# A minibinder interface on an archaeal small zinc finger protein

The binder covers a mixed surface of strands, loops and a short helix, where exposed hydrophobic side chains lie among charged ones. The surface belongs to an archaeal target, the small zinc finger protein HVO-2753-like zinc-binding pocket domain-containing protein, of which the sequence below may be one domain.

Target sequence: MASAIATQFPPVHEAAPIRICSSCKKPIVPGEKAVSFRCPNCGAVMFWRCQKCRSMVIIYKCPNCGFEGP

Starting minibinder, 89 residues: SYILQRILDFLRNNGLDKLGIVWIRQKGKRYFVSIFVKKRPEDAISESTMRRMRRLFASLGYVVWIQLLDDDGNPYEGSIDVTIRPLNQ

A model of the two together, with the target as the first chain:
């Protein structure tokens, strides 16, 4: 099981925050190379992108304003 | 395409193609460029170069976003990430 299950909102079993790549939607393992940045257009959303997606220029889309980028 | 050639010419004319590995992805009329550099991205491209890029592509009807990112604060690994898309799209 990769995640916890609960009766209200499932609690996170892991104490550390889980970073999710905004491009491929996969978890970014602690220690894995990645970048974080705010949406270049609206500034309201924080993104993470893993090294693999950055090296392949896999796009991301801002859920607030629709901006697509590397 | 014509816009892709203008992107390649800009990179070449400004020495950006010599900074490191350049990757380009196209989605419709949108272009996404990542230039991987071995120094602070702020030291790899000047403000005047970024302004020239924005001005050139604006004259072609395109908007340019430029991000300068380093890998978790590592000053020896980073990228210049560029998004180029038609105005009003």
């Amino acid at each position: 099981m990769a995640s916890a299950i609960a009766t209200q909102f499932p609690p996170v079993h892991e104490a550390a925050p889980i970073r999710i790549c905004s491009s491929c939607k996969k978890p970014i393992v602690p220690g894995e190379k990645a970048v974080s940045f705010r949406c270049p257009n609206c500034g309201a959303v924080m993104f993470w992108r893993c090294q693999k997606c950055r090296s392949m220029v896999i796009i991301y889309k801002c859920p607030n304003c629709g901006f697509e980028g590397p | 395409s014509y816009i892709l050639q203008r992107i390649l010419d800009f990179l070449r004319n400004n020495g950006l193609d010599k900074l490191g590995i350049v990757w380009i992805r196209q989605k419709g009329k949108r272009y996404f460029v990542s230039i991987f550099v071995k120094k602070r991205p702020e030291d790899a491209i000047s403000e005047s170069t970024m302004r020239r890029m924005r001005r050139l592509f604006a004259s072609l009807g395109y908007v340019v976003w430029i991000q300068l990112l380093d890998d978790d604060g590592n000053p020896y690994e980073g990228s210049i990430d560029v998004t180029i898309r038609p105005l009003n799209q």

All structures and binding outcomes here are computed with a model, not measured. Each design is compared with its parent, the best design up to that point.

## The V57 to I59 patch and the target helix

The first design tries R25D, and binding drops, per the model. On binder strand 1, R25 lies against target V57 and I59 and hydrogen bonds to the backbone of target M56 and V57. The variant cannot be placed reliably on the target. A short carboxylate is probably a poor partner for this hydrophobic patch.

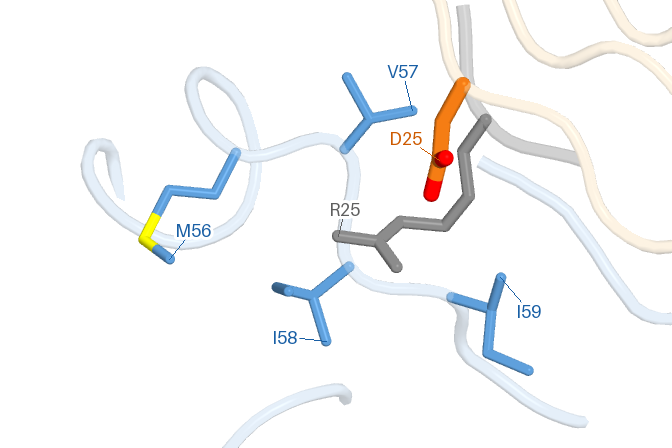
R25D beside target M56, V57, I58 and I59, with the old side chain gray, the new one orange and the target residues blue. Dashes in these pictures mark polar contacts in a single prediction; the text goes by what most predictions agree on, which may be fewer bonds.

Our model estimates that F32D greatly diminishes binding. F32, on binder strand 2, rests against target I59, E68, G69 and P70, and no dependable binding mode emerges with aspartate. The mutation likely removes a broad packing surface while bringing a negative charge close to target E68.

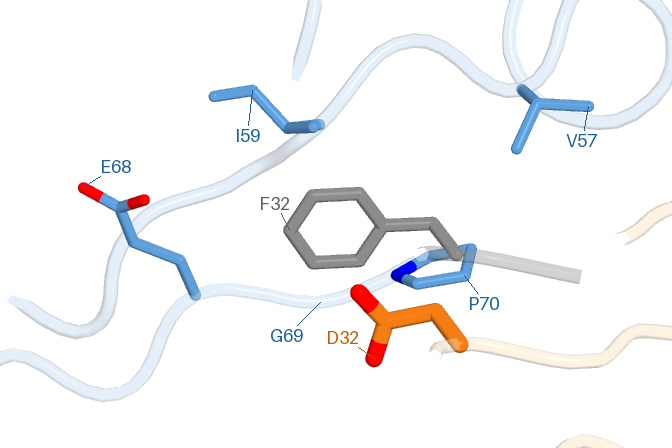
F32D with target V57, I59, E68, G69 and P70.

With S79D on the binder, predicted affinity decreases relative to the parent. S79, on strand 4, hydrogen bonds to target R54. Aspartate could in principle pair with that arginine, but the modelled complex is too uncertain to show why it does worse.

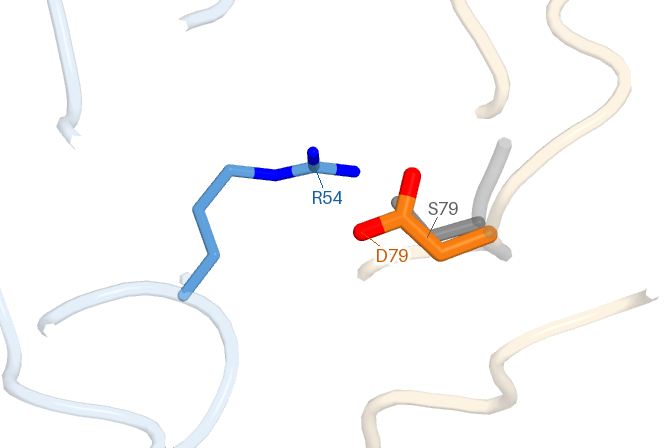
S79D near target R54, with the variant laid onto the parent's pose.

For R25Y, modelled binding worsens. The variant's placement is again uncertain. A rigid aromatic ring may fit over target V57 and I59 less readily than the flexible arginine, which also reaches the target backbone. The starting design remains the parent.

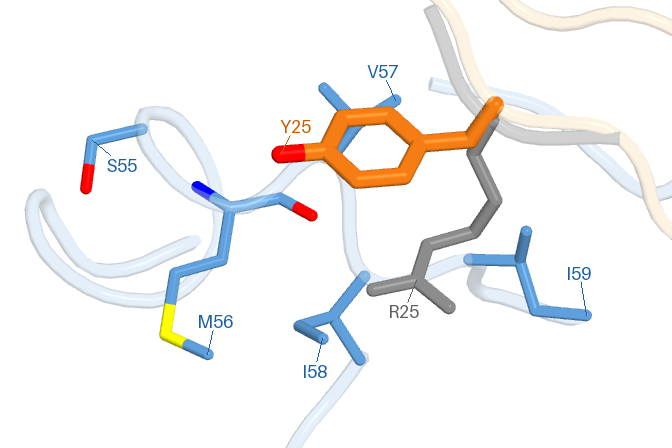
R25Y laid onto the parent's pose, with target S55, M56, V57, I58 and I59.

Set against the parent, the W23K variant is predicted to bind far tighter. W23, on binder strand 1, contacts target V57. Lysine keeps that contact and adds a hydrogen bond to the backbone of target S55. Carbonyls at the end of a helix often favor a nearby positive charge, which may explain the gain. W23K is carried forward.

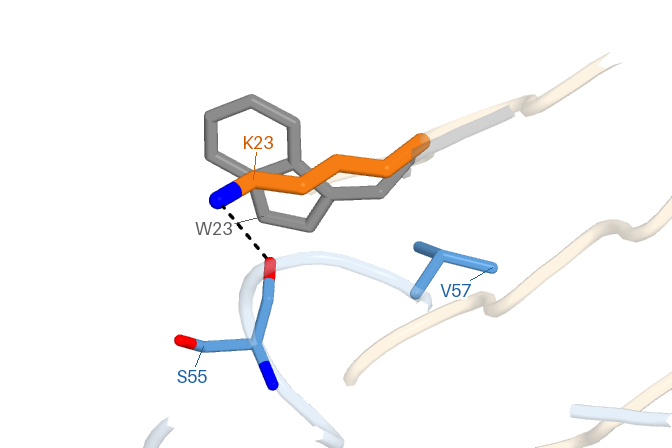
W23K with target S55 and V57.

## The target's C-terminal region and the binder loop after strand 3

Once V82I is in the sequence, affinity is expected to be about unchanged. Position 82, on binder strand 4, only grazes target P70 with either side chain, so the extra carbon seems to have little to engage. The parent keeps valine.

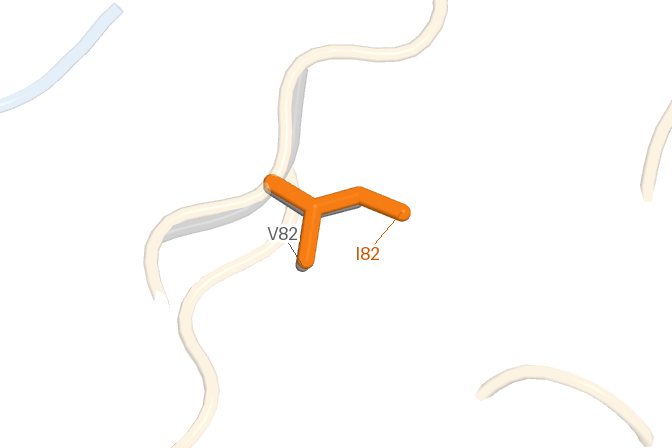
V82I, with no target residue close enough to be drawn.

The next design combines W65F and D72I, and binding rises, per the model. On binder strand 3, F65 keeps the tryptophan's contacts with target P40 and F67 and adds target N41. In the following loop, D72 only skims target E32, K33 and A34, whereas I72 lies against target R54 and hydrogen bonds through its backbone to target Q51.

The backbones of binder D70 and D71 also bond to target R54, and binder K27 gains packing with target E68, while binder E77 loses its salt bridge to target K33. A better seated loop may contribute, but neither mutation is tested alone. Both are carried forward.

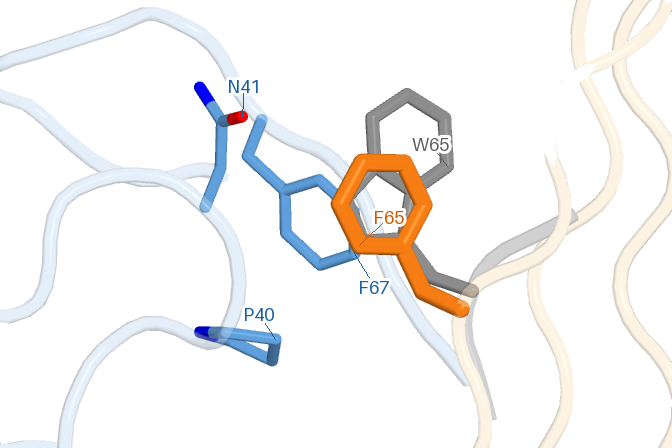
W65F with target P40, N41 and F67.

The model estimates that D71E leaves binding about the same. In the binder loop, glutamate still touches target K33 but lacks the aspartate's salt bridge to it and the backbone hydrogen bond to target R54. Binder I72 trades its bond to target Q51 for backbone pairing with target A34, so losses and gains may cancel. D71 stays.

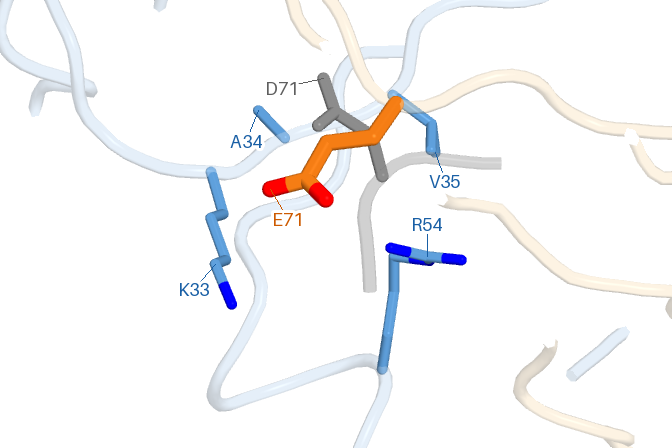
D71E with target K33, A34, V35 and R54.

## Binder strands over target S55, V57 and F37

With R25L on the binder, predicted affinity roughly matches the parent's. Leucine gives up the hydrogen bonds to the backbone of target M56 and V57 but covers target V57 and I59. In this parent, aliphatic packing appears sufficient, something the aspartate and tyrosine tried in the starting design are less suited to provide. R25 is retained.

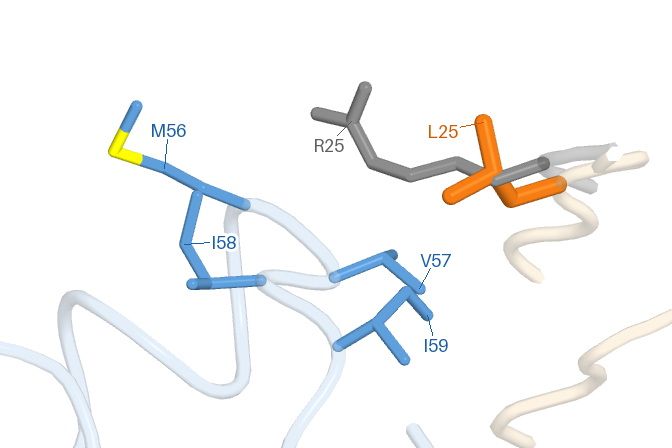
R25L with target M56, V57, I58 and I59.

For K23L together with F36Y, modelled binding worsens sharply. Binder L23 still touches target V57 but cannot hydrogen bond to the target S55 backbone. On binder strand 2, F36 lies against target R54 and S55, while Y36 bonds to the backbone of both and keeps only the S55 packing. Losing the lysine's charge is a plausible cause, though this design cannot separate the two mutations.

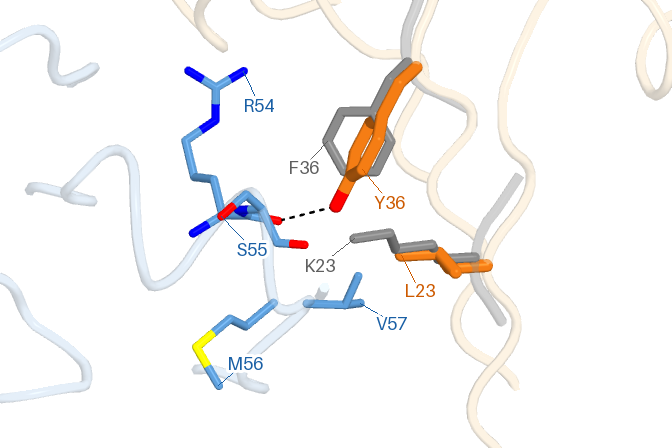
K23L and F36Y with target R54, S55, M56 and V57.

The K23R variant and the parent are predicted to bind about equally. Arginine keeps the contact with target V57 without the hydrogen bond to target S55. This suggests that a long, positively charged side chain matters more than that particular bond. The parent keeps lysine.

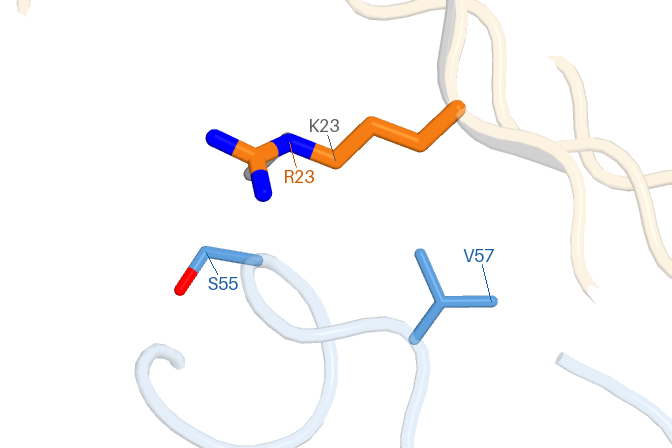
K23R with target S55 and V57.

Once L69A is in the sequence, affinity is expected to be lower. L69, on binder strand 3, sits against target F37, whereas alanine touches target V35 instead. Among other shifts, binder Q67 loses its hydrogen bond to target Y60. A methyl group is probably too small to cover this hydrophobic part of the target strand.

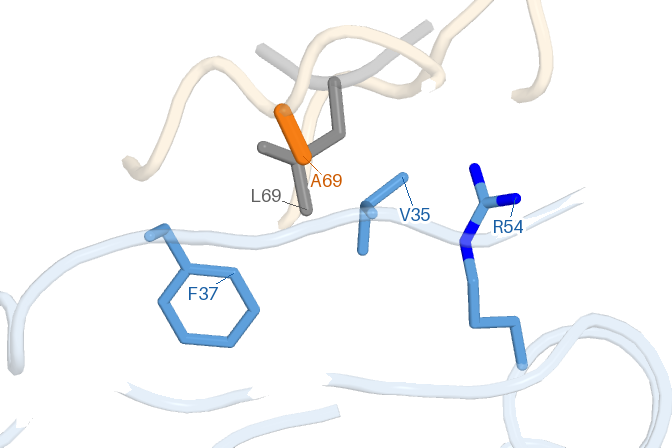
L69A with target V35, F37 and R54.

Another design tries R25M, and binding holds steady, per the model. Like leucine, methionine lies across target V57 and I59 without the arginine's hydrogen bonds. This supports the inference that a nonaromatic chain with enough hydrocarbon length serves here. The parent is unchanged.

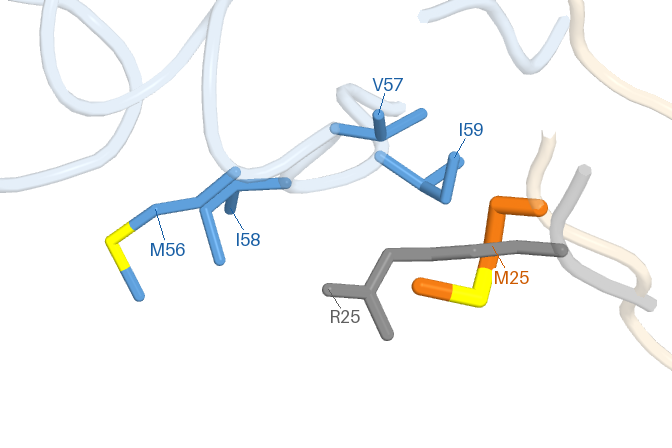
R25M with target M56, V57, I58 and I59.

## Target P70, E68 and the helix face

Our model estimates that V82I, now in the parent carrying K23, F65 and I72, makes no real difference to binding. Either residue still only brushes target P70. Contacts shift elsewhere, with the binder loop losing bonds to target R54 and gaining contacts with target A34 and V35, but V82 stays.

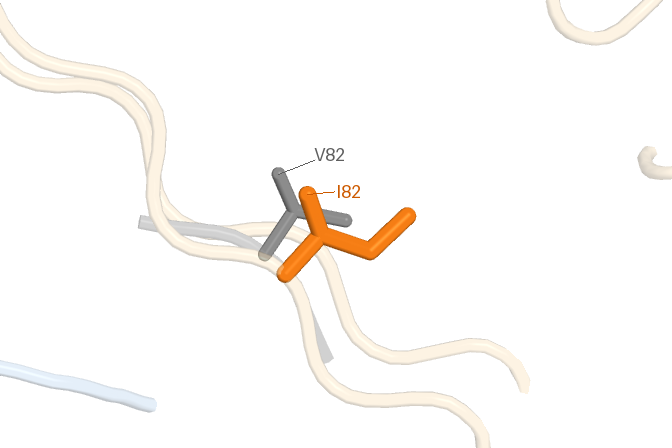
V82I in this parent, with no target residue near enough to be drawn.

With R30F and F36N on the binder, predicted affinity falls far below the parent's. Both sit on strand 2. F30 loses the arginine's salt bridge and hardly reaches target E68, while N36 gives up the ring's packing on target R54 and S55 for a glancing contact with target Q51. Each mutation removes a plausibly useful interaction, and their shares of the loss are unknown.

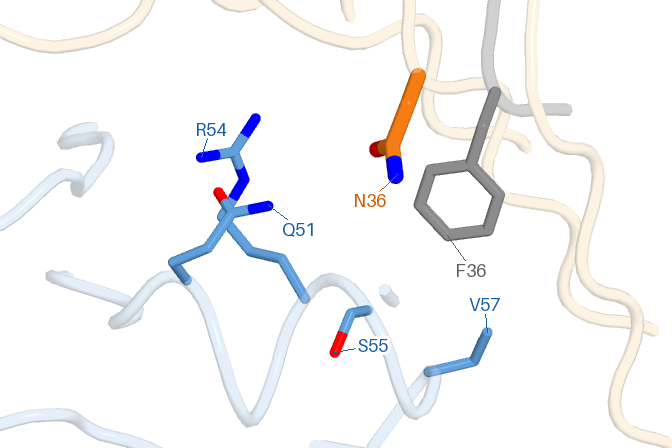
F36N with target Q51, R54, S55 and V57.

For S34F, modelled binding holds. S34, on binder strand 2, makes only marginal contact with target V57 and P70. The new ring settles against target R54 and S55, but binder F36 loses those same contacts. One phenylalanine seems simply to replace the other, and the mutation is not kept.

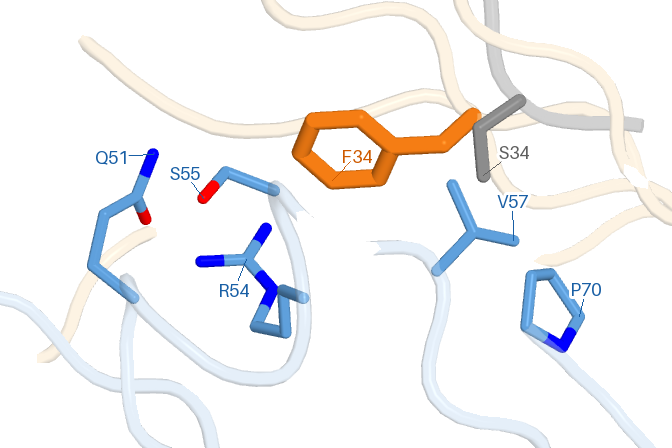
S34F with target Q51, R54, S55, V57 and P70.

Compared with the parent, the K23V variant is predicted to bind far more weakly. Valine keeps the contact with target V57 and loses the bond to target S55. Every residue tried at binder position 23 touches V57, yet lysine and arginine fare best, which points to charge and reach as the likely requirements.

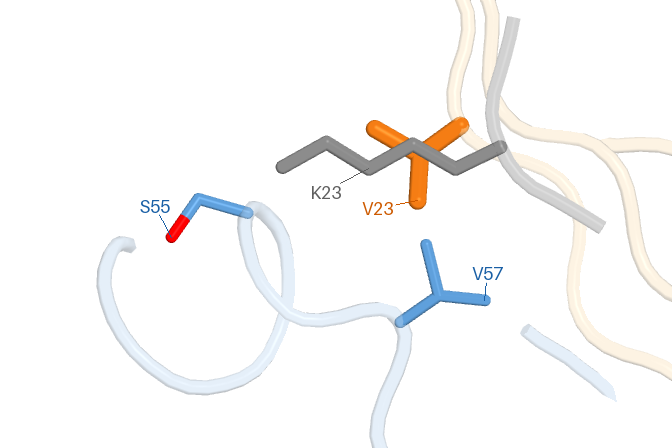
K23V with target S55 and V57.

Once F36T is in the sequence, computed affinity is lower. Threonine makes no lasting target contact where the phenylalanine covers target R54 and S55, probably because it is too short to reach the helix. Binder I72 gains contacts with target A34, V35 and W48, but the loop loses its backbone bonds to target Q51 and R54. F36 stays.

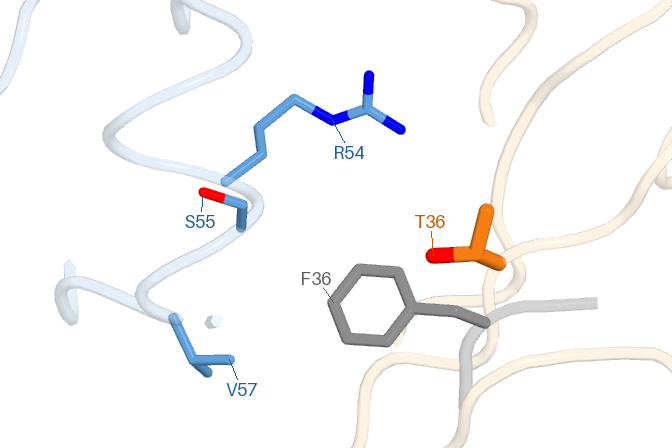
F36T with target R54, S55 and V57.

## The target loop at G31 to K33

With G73N, binding to the target rises, per the model. In the binder loop, G73 scarcely meets target K33 and Q51. Asparagine rests against target G31 and hydrogen bonds to the backbone of target G31 and E32, so its amide probably helps fasten the two loops together. Binder D71 gains a bond to the target A34 backbone, while binder D70 and D71 lose their backbone bonds to target R54. G73N is carried forward.

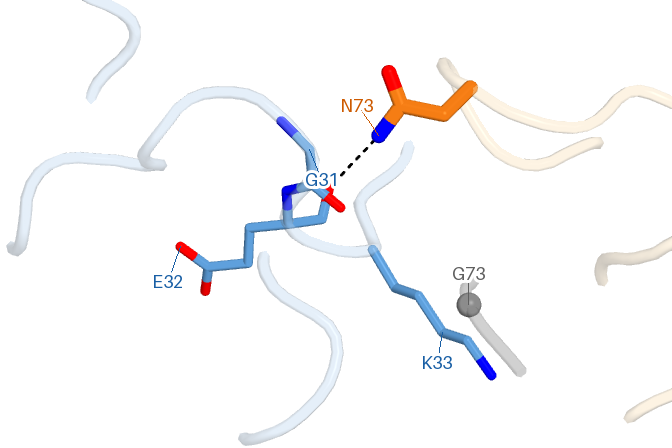
G73N with target G31, E32 and K33, with the old binder laid onto the new pose.

## The interface as a whole

The best design in the series carries W23K, W65F, D72I and G73N. It is predicted to bind far better than the starting design, and its interface is modelled with confidence.

Final sequence: SYILQRILDFLRNNGLDKLGIVKIRQKGKRYFVSIFVKKRPEDAISESTMRRMRRLFASLGYVVFIQLLDDINNPYEGSIDVTIRPLNQ

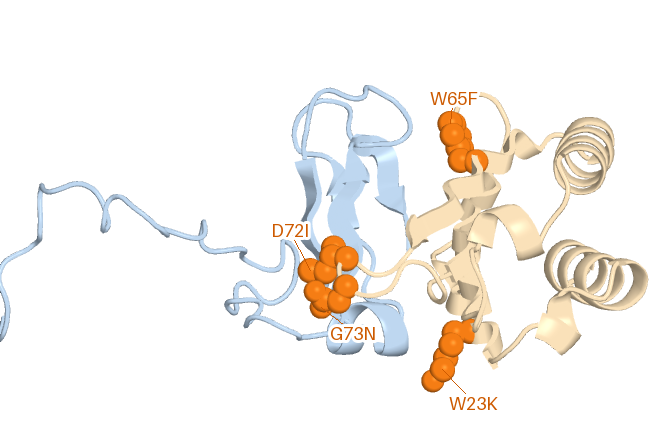
The final complex, with the target pale blue, the binder pale orange and the side chains that differ from the start as orange spheres.

The predictions favor a long, positively charged side chain at binder position 23, beside target S55 and V57. Lysine and arginine both serve, while tryptophan and valine do much worse. They also favor substantial hydrophobic side chains on the binder's strands: F32 against target I59 and E68 to P70, F36 against the target helix, and L69 against target V35 and F37. Binder position 25 accepts arginine, leucine or methionine over target V57 and I59.

In the binder loop, the model prefers an amide at position 73 that can bond to the backbone of target G31 and E32. Binder F65 and I72 are supported only as a pair. The backbone pairing of I72 with target A34 also appears in neutral and weaker designs, so it is not in itself a sign of better predicted binding.

The final model also has salt bridges from binder K27 and R30 to target E68 and from binder E77 to target K33, plus a hydrogen bond from binder Q67 to target Y60. None of these binder residues is mutated alone, and neither is K38, which sits near the like charge of target K33.

The predictions argue against aspartate at binder positions 25, 32 and 79, where serine is the better partner for target R54. They also disfavor tyrosine at 25, purely hydrophobic side chains at 23, and small replacements at 36 or 69.